Side-chain changes in a minibinder against a Rickettsiales host attachment protein

The target is a host attachment protein from Rickettsiales, or possibly one domain of it.

Target sequence: MRNDLGVKLIAVLDINSLKLYKAQGLKIIDEVGCFLIHSDVNHKTEKHEGFKGQKSTPSSFYDPHSSAKDIEYRESSKVAINHIKKIFASDREYKELFVVAEAKMLGHLRQYLTSGLKKCLNKEIKKDLIHHKMKDVEKAVFA

Starting binder sequence: SLEMLRLDREIEEFIEYALRVLGHLFEEELKNYREDSKKIDDLEEKRELFEKIKLVYDIFKEDAEEEAANQ

Structure prediction before any mutation:
Amino acid sequence: MRNDLGVKLIAVLDINSLKLYKAQGLKIIDEVGCFLIHSDVNHKTEKHEGFKGQKSTPSSFYDPHSSAKDIEYRESSKVAINHIKKIFASDREYKELFVVAEAKMLGHLRQYLTSGLKKCLNKEIKKDLIHHKMKDVEKAVFA
Amino acid sequence: SLEMLRLDREIEEFIEYALRVLGHLFEEELKNYREDSKKIDDLEEKRELFEKIKLVYDIFKEDAEEEAANQ
Repeated sequence: MRNDLGVKLIAVLDINSLKLYKAQGLKIIDEVGCFLIHSDVNHKTEKHEGFKGQKSTPSSFYDPHSSAKDIEYRESSKVAINHIKKIFASDREYKELFVVAEAKMLGHLRQYLTSGLKKCLNKEIKKDLIHHKMKDVEKAVFA
Repeated sequence: SLEMLRLDREIEEFIEYALRVLGHLFEEELKNYREDSKKIDDLEEKRELFEKIKLVYDIFKEDAEEEAANQ
């Protein structure tokens, strides 16, 4: 209730794109970021130099069954989190974070939340709204 | 008031500490927060700013730790 008067950062994303909205009260008042975050594993940089230095990582805690798509999700998540961290920290008014994405994207994104972002994350909305209008996002977050 | 003076000291000490730990990664934002702190004369508002400063530190400290390990 009273928390709804604070300034909020809303991150809407899928594997390809991140949109960041500034909200005050129950209204989105500005779009503060729009980023391509796509990680194209099919673009492969395997010319012959990229993988030869991998002997130092035994990878025992990595999932050995990760697909190329899972790798893309992880890389997109890293890029998205980096944008979110910078924008959230750039303005002292941001107190809360909301994240809007479908469940698979959210699952990967959570792995890269820093301790600070976890503290300010208010709500996750499990909807793919990246191609929706600002009003649809507003309704989903504040309903 | 004594509470305000104590809070001012805590904020300054924390910002100095955070500048040492984070280095250049977040220097501009920390300096801006320091200046904002000086402009606030309401105790609760300044406490909220301090909580934000600590939160921003937590957001970036893992990056700073990784960078320091590579040096």

All structures here are models, and every effect on binding is predicted from them rather than measured.

Round 1 changes the binder's D36, in helix 2, to arginine, and D36R is computed to be unfavorable. The aspartate lies against the target's R92 and forms a salt bridge with it, whereas the variant has no reliable modeled placement on the target. A likely reason is that an attractive pair of charges becomes a repulsive one. The starting sequence remains the working design.

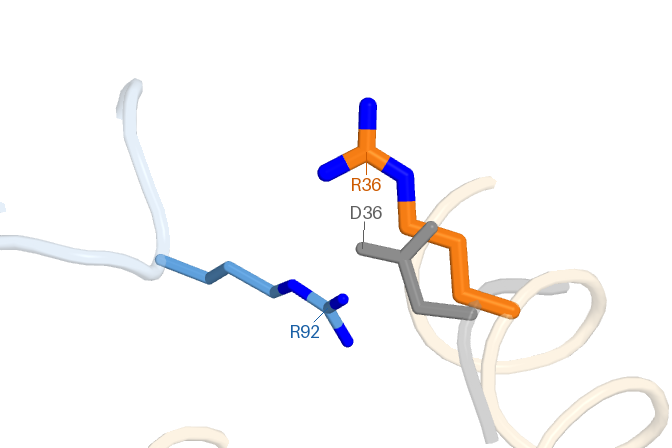
D36R near the target's R92, with the old side chain in gray, the new one in orange and the target in blue. Each close-up shows one of several predicted models, with close polar atoms joined by dashes; the text follows the consensus of the predictions, so the two can differ.

Round 2 combines K52Y and D63Y in helix 3, a pair computed to be strongly unfavorable. The binder's K52 hydrogen-bonds to the target backbone at F88, D91, R92 and Y94, while its D63 forms a salt bridge with the target's K85. With tyrosines at both positions, the binding geometry becomes uncertain. Two polar anchors change at once, so neither can be blamed alone, and both are left as they were.

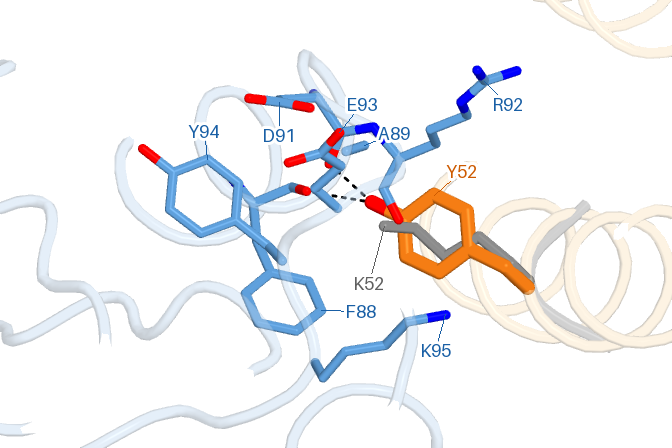
K52Y beside the target's F88, A89 and residues D91 through K95.

In round 3, Y33M with D63E is computed to be unfavorable and is dropped. The binder's Y33, in helix 2, rests on the target's R92 and hydrogen-bonds to the backbone of A89. Methionine has no hydroxyl for that bond, and glutamate at 63 keeps the charge that pairs with the target's K85 but holds it farther out. Either could explain why no dependable complex emerges.

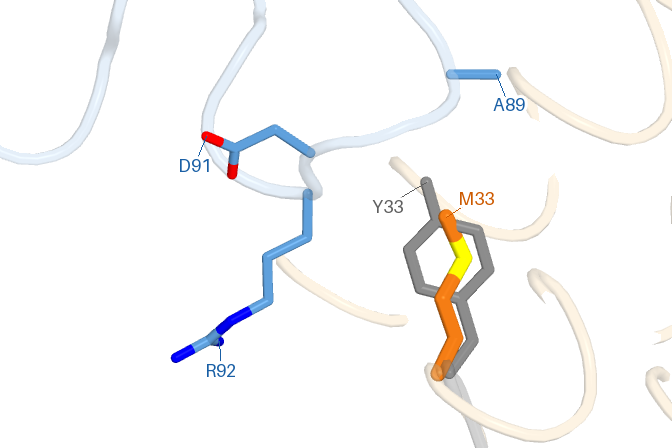
Y33M with the target's A89, D91 and R92.

Round 4 tries I40R and L55A, with a computed effect that is strongly unfavorable. The binder's I40, in a loop, only grazes the target's R92, while L55 in helix 3 nestles against the target's F88, G116 and K119. Alanine removes most of that nonpolar surface, and arginine may bring a like charge near R92. The variant cannot be placed with confidence and is discarded.

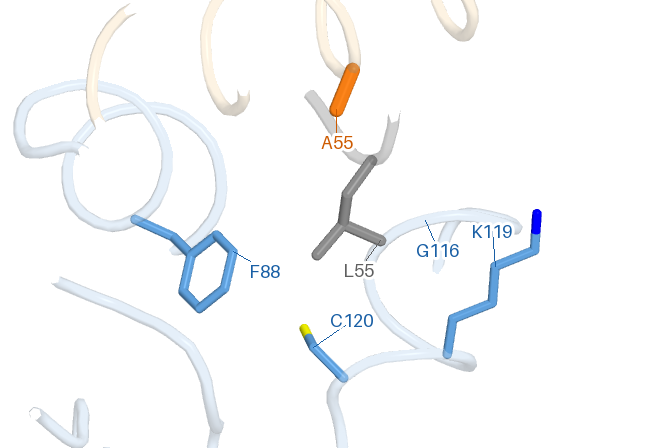
L55A laid onto the earlier design's pose, near the target's F88, G116, K119 and C120.

E45Q and D58Y, both in helix 3, make up round 5 and are computed to be highly unfavorable. The binder's E45 hardly reaches the target's R92, but D58 has a salt bridge with the target's K119. Losing that bridge to a bulky, uncharged ring is the more plausible cause of the now uncertain placement, although the pair cannot prove it. The working design is unchanged.

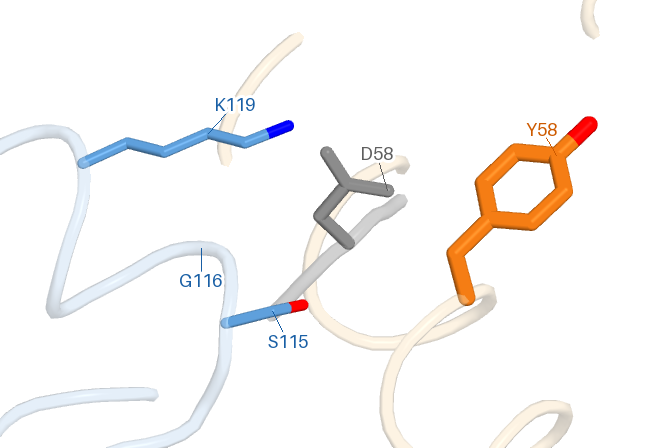
D58Y laid onto the earlier design's pose, near the target's S115, G116 and K119.

Round 6 makes E29P in helix 2, which is computed to be favorable. Glutamate and proline alike only brush the target's A89, so the contacts do not explain the gain. Proline restricts the backbone and may shape this part of the helix in a useful way. E29P enters the working design.

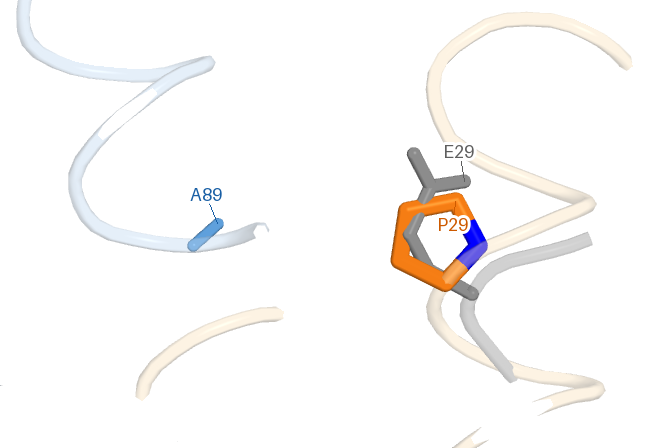
E29P near the target's A89.

For round 7, E27A with D58E is computed to be neutral. Position 27 in the binder's helix 2 has no lasting contact with the target as either residue, and E58 keeps the salt bridge to the target's K119. The binder's P29 settles onto the target's A89 while its L55 leaves K119. Position 58 seems to tolerate a longer acid, but the pair is not adopted.

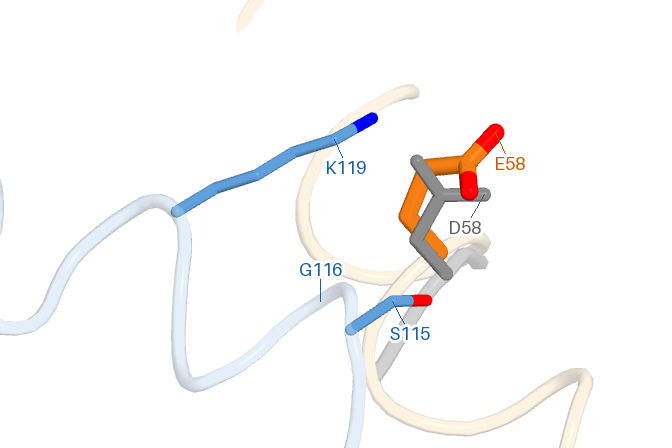
D58E with the target's S115, G116 and K119.

L55H, in round 8, is computed to be unfavorable. The binder's leucine touches the target's F88, G116 and K119. Histidine keeps F88, reaches C120 and hydrogen-bonds to the backbone of G116, but loses K119. A new hydrogen bond need not be a net gain: this largely nonpolar patch probably suits leucine better than a polar ring. L55 stays.

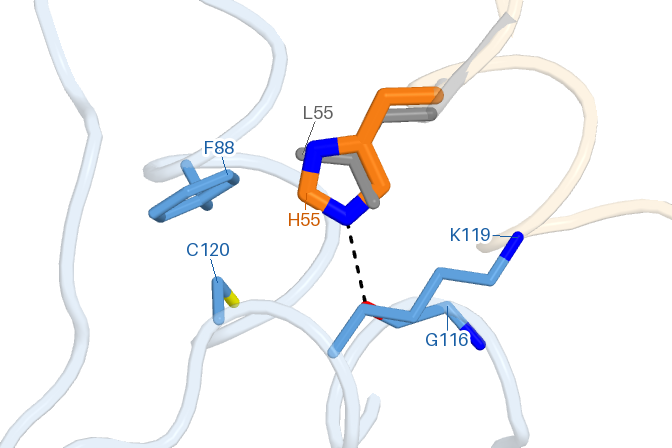
L55H among the target's F88, G116, K119 and C120.

Round 9 pairs F60Y with N70A, both in helix 3, and the computed result is unfavorable. The binder's F60 lies across the target's K85, K86 and A89. Tyrosine keeps K85 and hydrogen-bonds to the backbone of K86, but gives up the other packing, and the binder's I59 loses its backbone hydrogen bond to the target's T114. Position 70 makes no stable contact either way, so the added hydroxyl is the likelier cause. Neither change is kept.

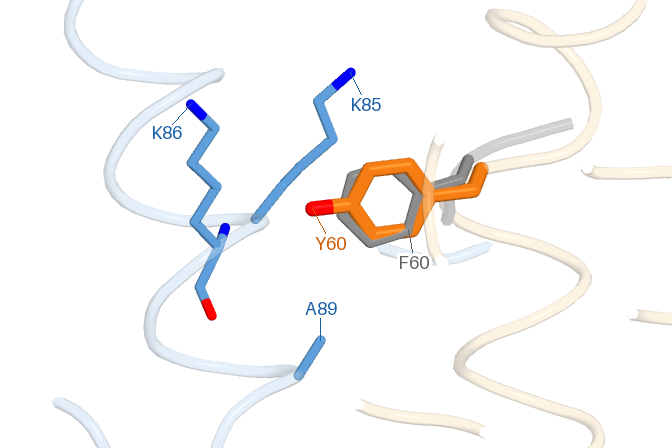
F60Y with the target's K85, K86 and A89.

Round 10 tests D8N in helix 1, and the change is computed to be neutral. Neither aspartate nor asparagine has a steady contact with the target, so this charge appears to matter little. The working design keeps D8.

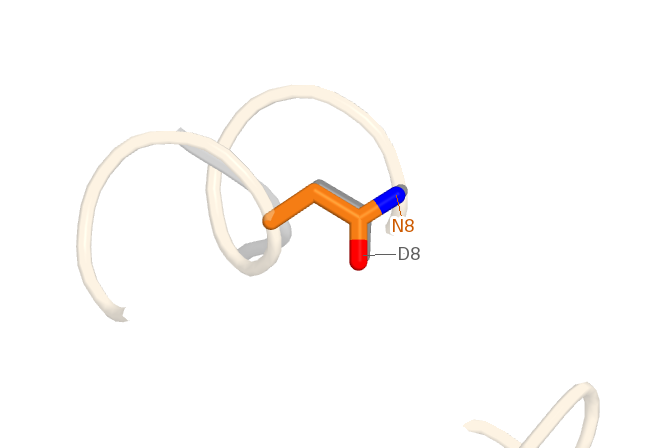
D8N, with no target residue close enough to be drawn.

In round 11, D58Q is computed to be unfavorable. Glutamine lies against the target's G116 and K119 and hydrogen-bonds to K119, but the salt bridge is gone. The binder also loses the contact of L55 with K119 and the backbone bond from I59 to the target's T114. Since the similarly sized glutamate was tolerated, the negative charge seems to be what counts. D58 is retained.

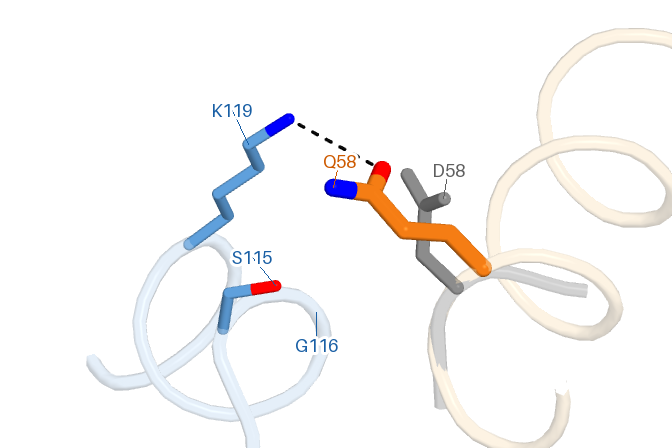
D58Q with the target's S115, G116 and K119.

Round 12 brings E48T and I59Q into helix 3, and together they are computed to be strongly unfavorable. The binder's E48, which initially paired with the target's K95, now only skims it. Its I59 sits among the target's K85, F88, G116 and L117. A polar amide in that greasy pocket could well be why the model finds no convincing arrangement, though E48T may contribute. Both are rejected.

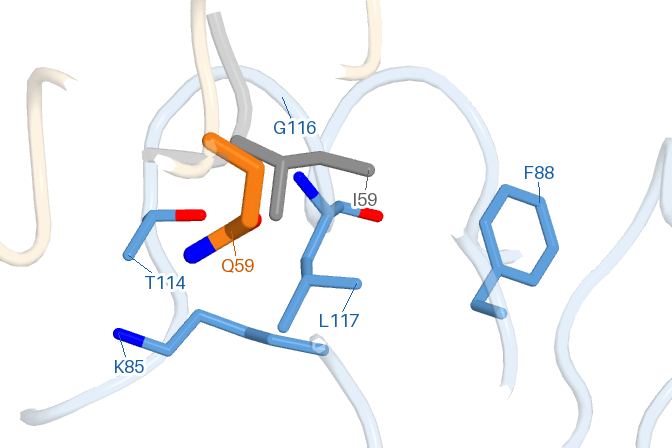
I59Q laid onto the earlier design's pose, among the target's K85, F88, T114, G116 and L117.

Round 13 changes helix 1 with I15T and Y17F, a combination computed to be favorable. Neither position holds a contact with the target before or after, yet the interface shifts. The binder's Y33 gains a hydrogen bond to the target backbone at R92, K52 meets the target's A89, and D58 forms a backbone-to-backbone bond with the target's G116. Meanwhile the binder's L55 loses F88 and K119. The effect is presumably indirect, perhaps through how the helices sit together, and cannot be assigned to either change. Both join the working design.

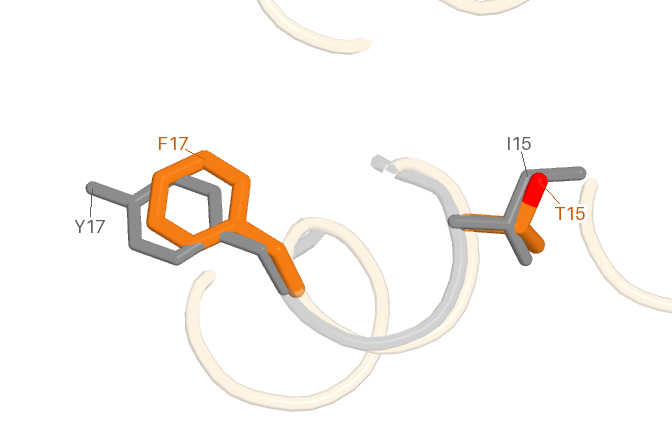
I15T and Y17F, with no target residue near enough to be drawn.

K52L and F60D follow in round 14 and are computed to be highly unfavorable. Leucine cannot make the hydrogen bonds that the binder's K52 offers the target backbone at F88, D91 and Y94. Aspartate replaces a ring that covers the target's K85, K86 and A89 with a small, charged group. Either loss could account for the lack of a trustworthy complex, and the pair is set aside.

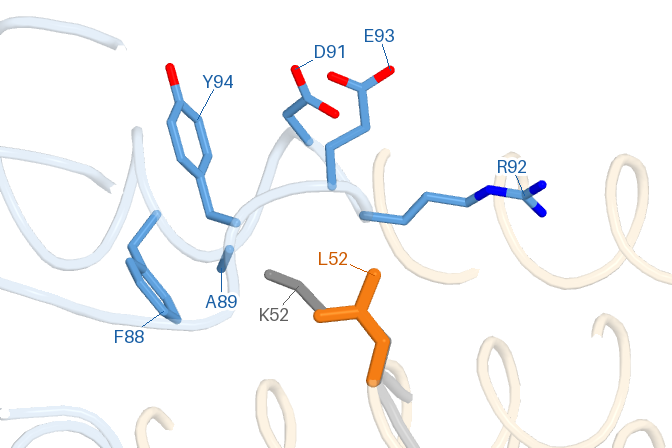
K52L laid onto the earlier design's pose, near the target's F88, A89 and D91 through Y94.

Round 15 makes F26A in helix 2, and it is computed to be strongly favorable. The phenylalanine presses against the target's K86, A89 and S90, while alanine has no steady contact. The binder's P29 now rests on A89, and its K52 moves off that residue. Lost contacts do not by themselves explain a gain; possibly the ring was crowding the target, and removing it lets the binder seat better. F26A is carried forward.

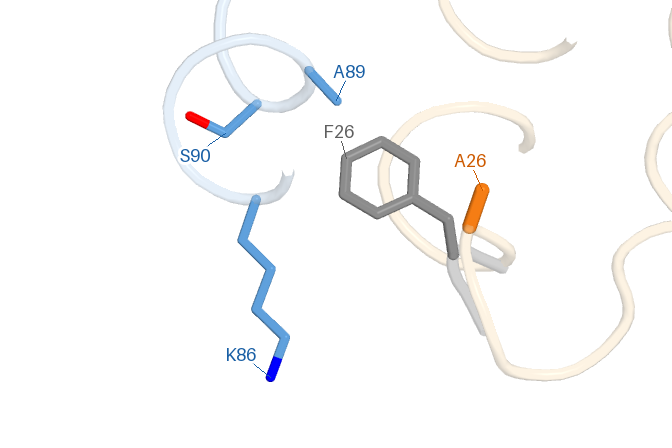
F26A with the target's K86, A89 and S90.

Round 16 tries E45Q by itself, with a computed effect that is neutral. In the current working design, the binder's E45 forms a salt bridge with the target's R92, and glutamine loses that contact at no clear cost. Exposed salt bridges often contribute little. This also points toward D58Y as the trouble in round 5, although the surrounding sequence differed then. E45 stays.

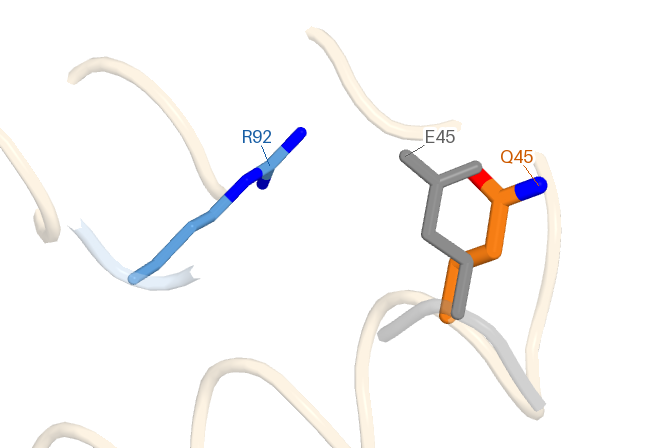
E45Q near the target's R92.

In round 17, K52W with I59E is computed to be strongly unfavorable. Tryptophan puts a large, rigid ring where the binder's lysine bonds to the target backbone, and glutamate puts a charge where isoleucine meets the target's F88 and L117. No reliable placement results. Burying a charge is usually costly, which fits the outcome with I59Q, but neither change is isolated and neither is kept.

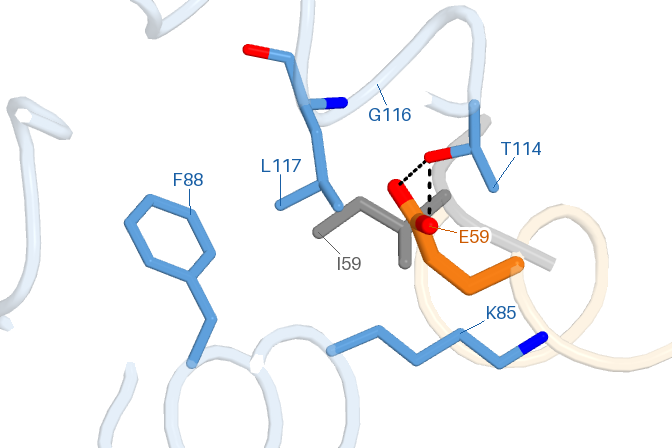
I59E among the target's K85, F88, T114, G116 and L117.

K52Y on its own, in round 18, is computed to be neutral. Tyrosine keeps the hydrogen bonds to the target backbone at F88 and D91, loses the one at Y94, and extends its packing from R92 to F88, A89 and D91. The binder's Y33 gains a bond to the target backbone at S90, while its P29 leaves A89. A hydroxyl can apparently stand in for the lysine's amine here. That casts suspicion on D63Y in round 2, though the working design has changed since. K52 is retained.

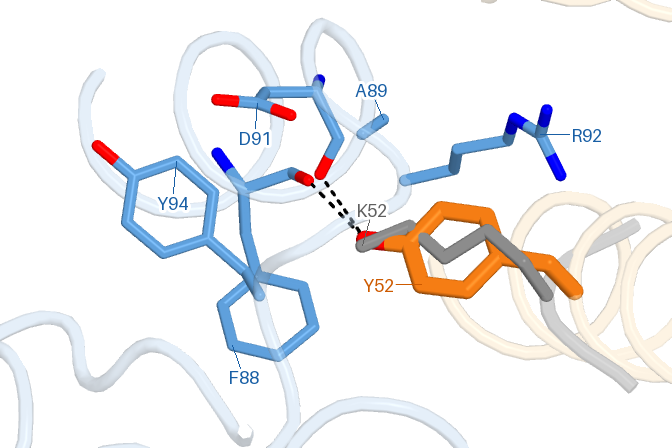
K52Y with the target's F88, A89, D91, R92 and Y94.

Round 19 tests D58E alone, and it too is computed to be neutral. Glutamate preserves the salt bridge to the target's K119 and the bonds from the binder's backbone to the target's S115 and G116. It adds a side-chain hydrogen bond to S115 without clear benefit. Either acid seems to serve, and the working design keeps D58.

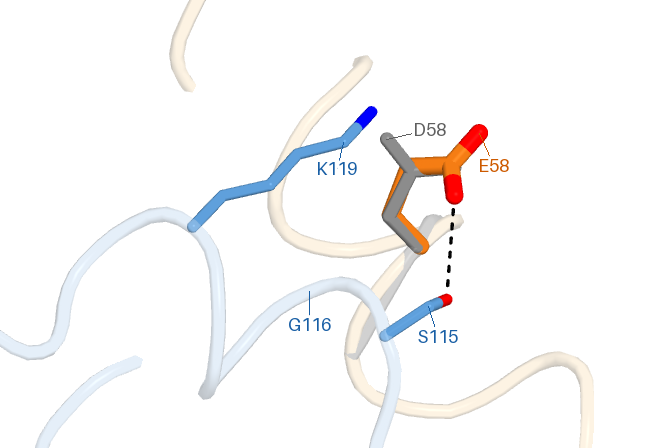
D58E beside the target's S115, G116 and K119.

The best design overall is the one reached in round 15, carrying I15T, Y17F, F26A and E29P. Its predicted binding is far more favorable than that of the start, and its interface is modeled with confidence.

Final binder sequence: SLEMLRLDREIEEFTEFALRVLGHLAEEPLKNYREDSKKIDDLEEKRELFEKIKLVYDIFKEDAEEEAANQ

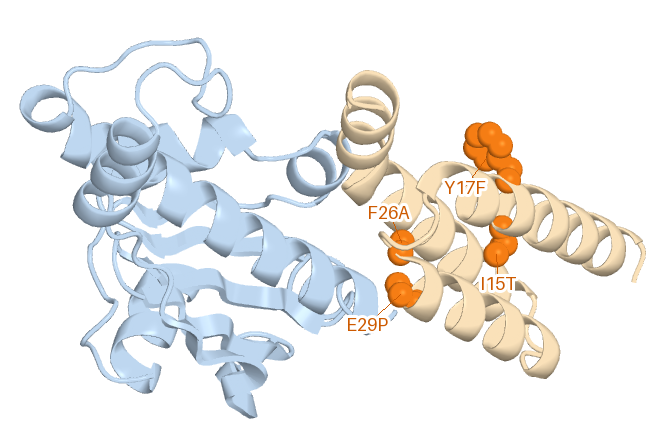
The whole final complex, with the target in pale blue, the binder in pale orange and the side chains that differ from the start as orange spheres.

The predictions favor a binder whose helix 3 offers nonpolar side chains to the target's two helical patches. I59 sits against the target's K85, F88, G116 and L117, L55 against G116 and C120, V56 against A89, and F60 against K85 and A89. Variants with more polar residues at binder positions 55, 59 or 60, or alanine at 55, all fare worse, although only L55H is tested alone.

Around that center, the predictions favor acids facing the target's lysines: aspartate or glutamate at binder position 58 for K119 and, on less direct evidence, aspartate at 63 for K85. The binder's E62 adds hydrogen bonds to the target's S115. The target backbone from F88 to Y94 appears to want hydrogen-bond donors, supplied by the binder's Y33 and by lysine or tyrosine at 52. The target's R92 is flanked by the binder's Y33, L49 and K52; its salt bridge to E45 is dispensable, but arginine at binder position 36 is best avoided.

In helix 2, the predictions favor proline at 29 and a small side chain at 26, where a bulky ring opposite the target's K86, A89 and S90 is disfavored despite its contacts. They also favor T15 with F17 in helix 1, a pair that seems to help from outside the interface.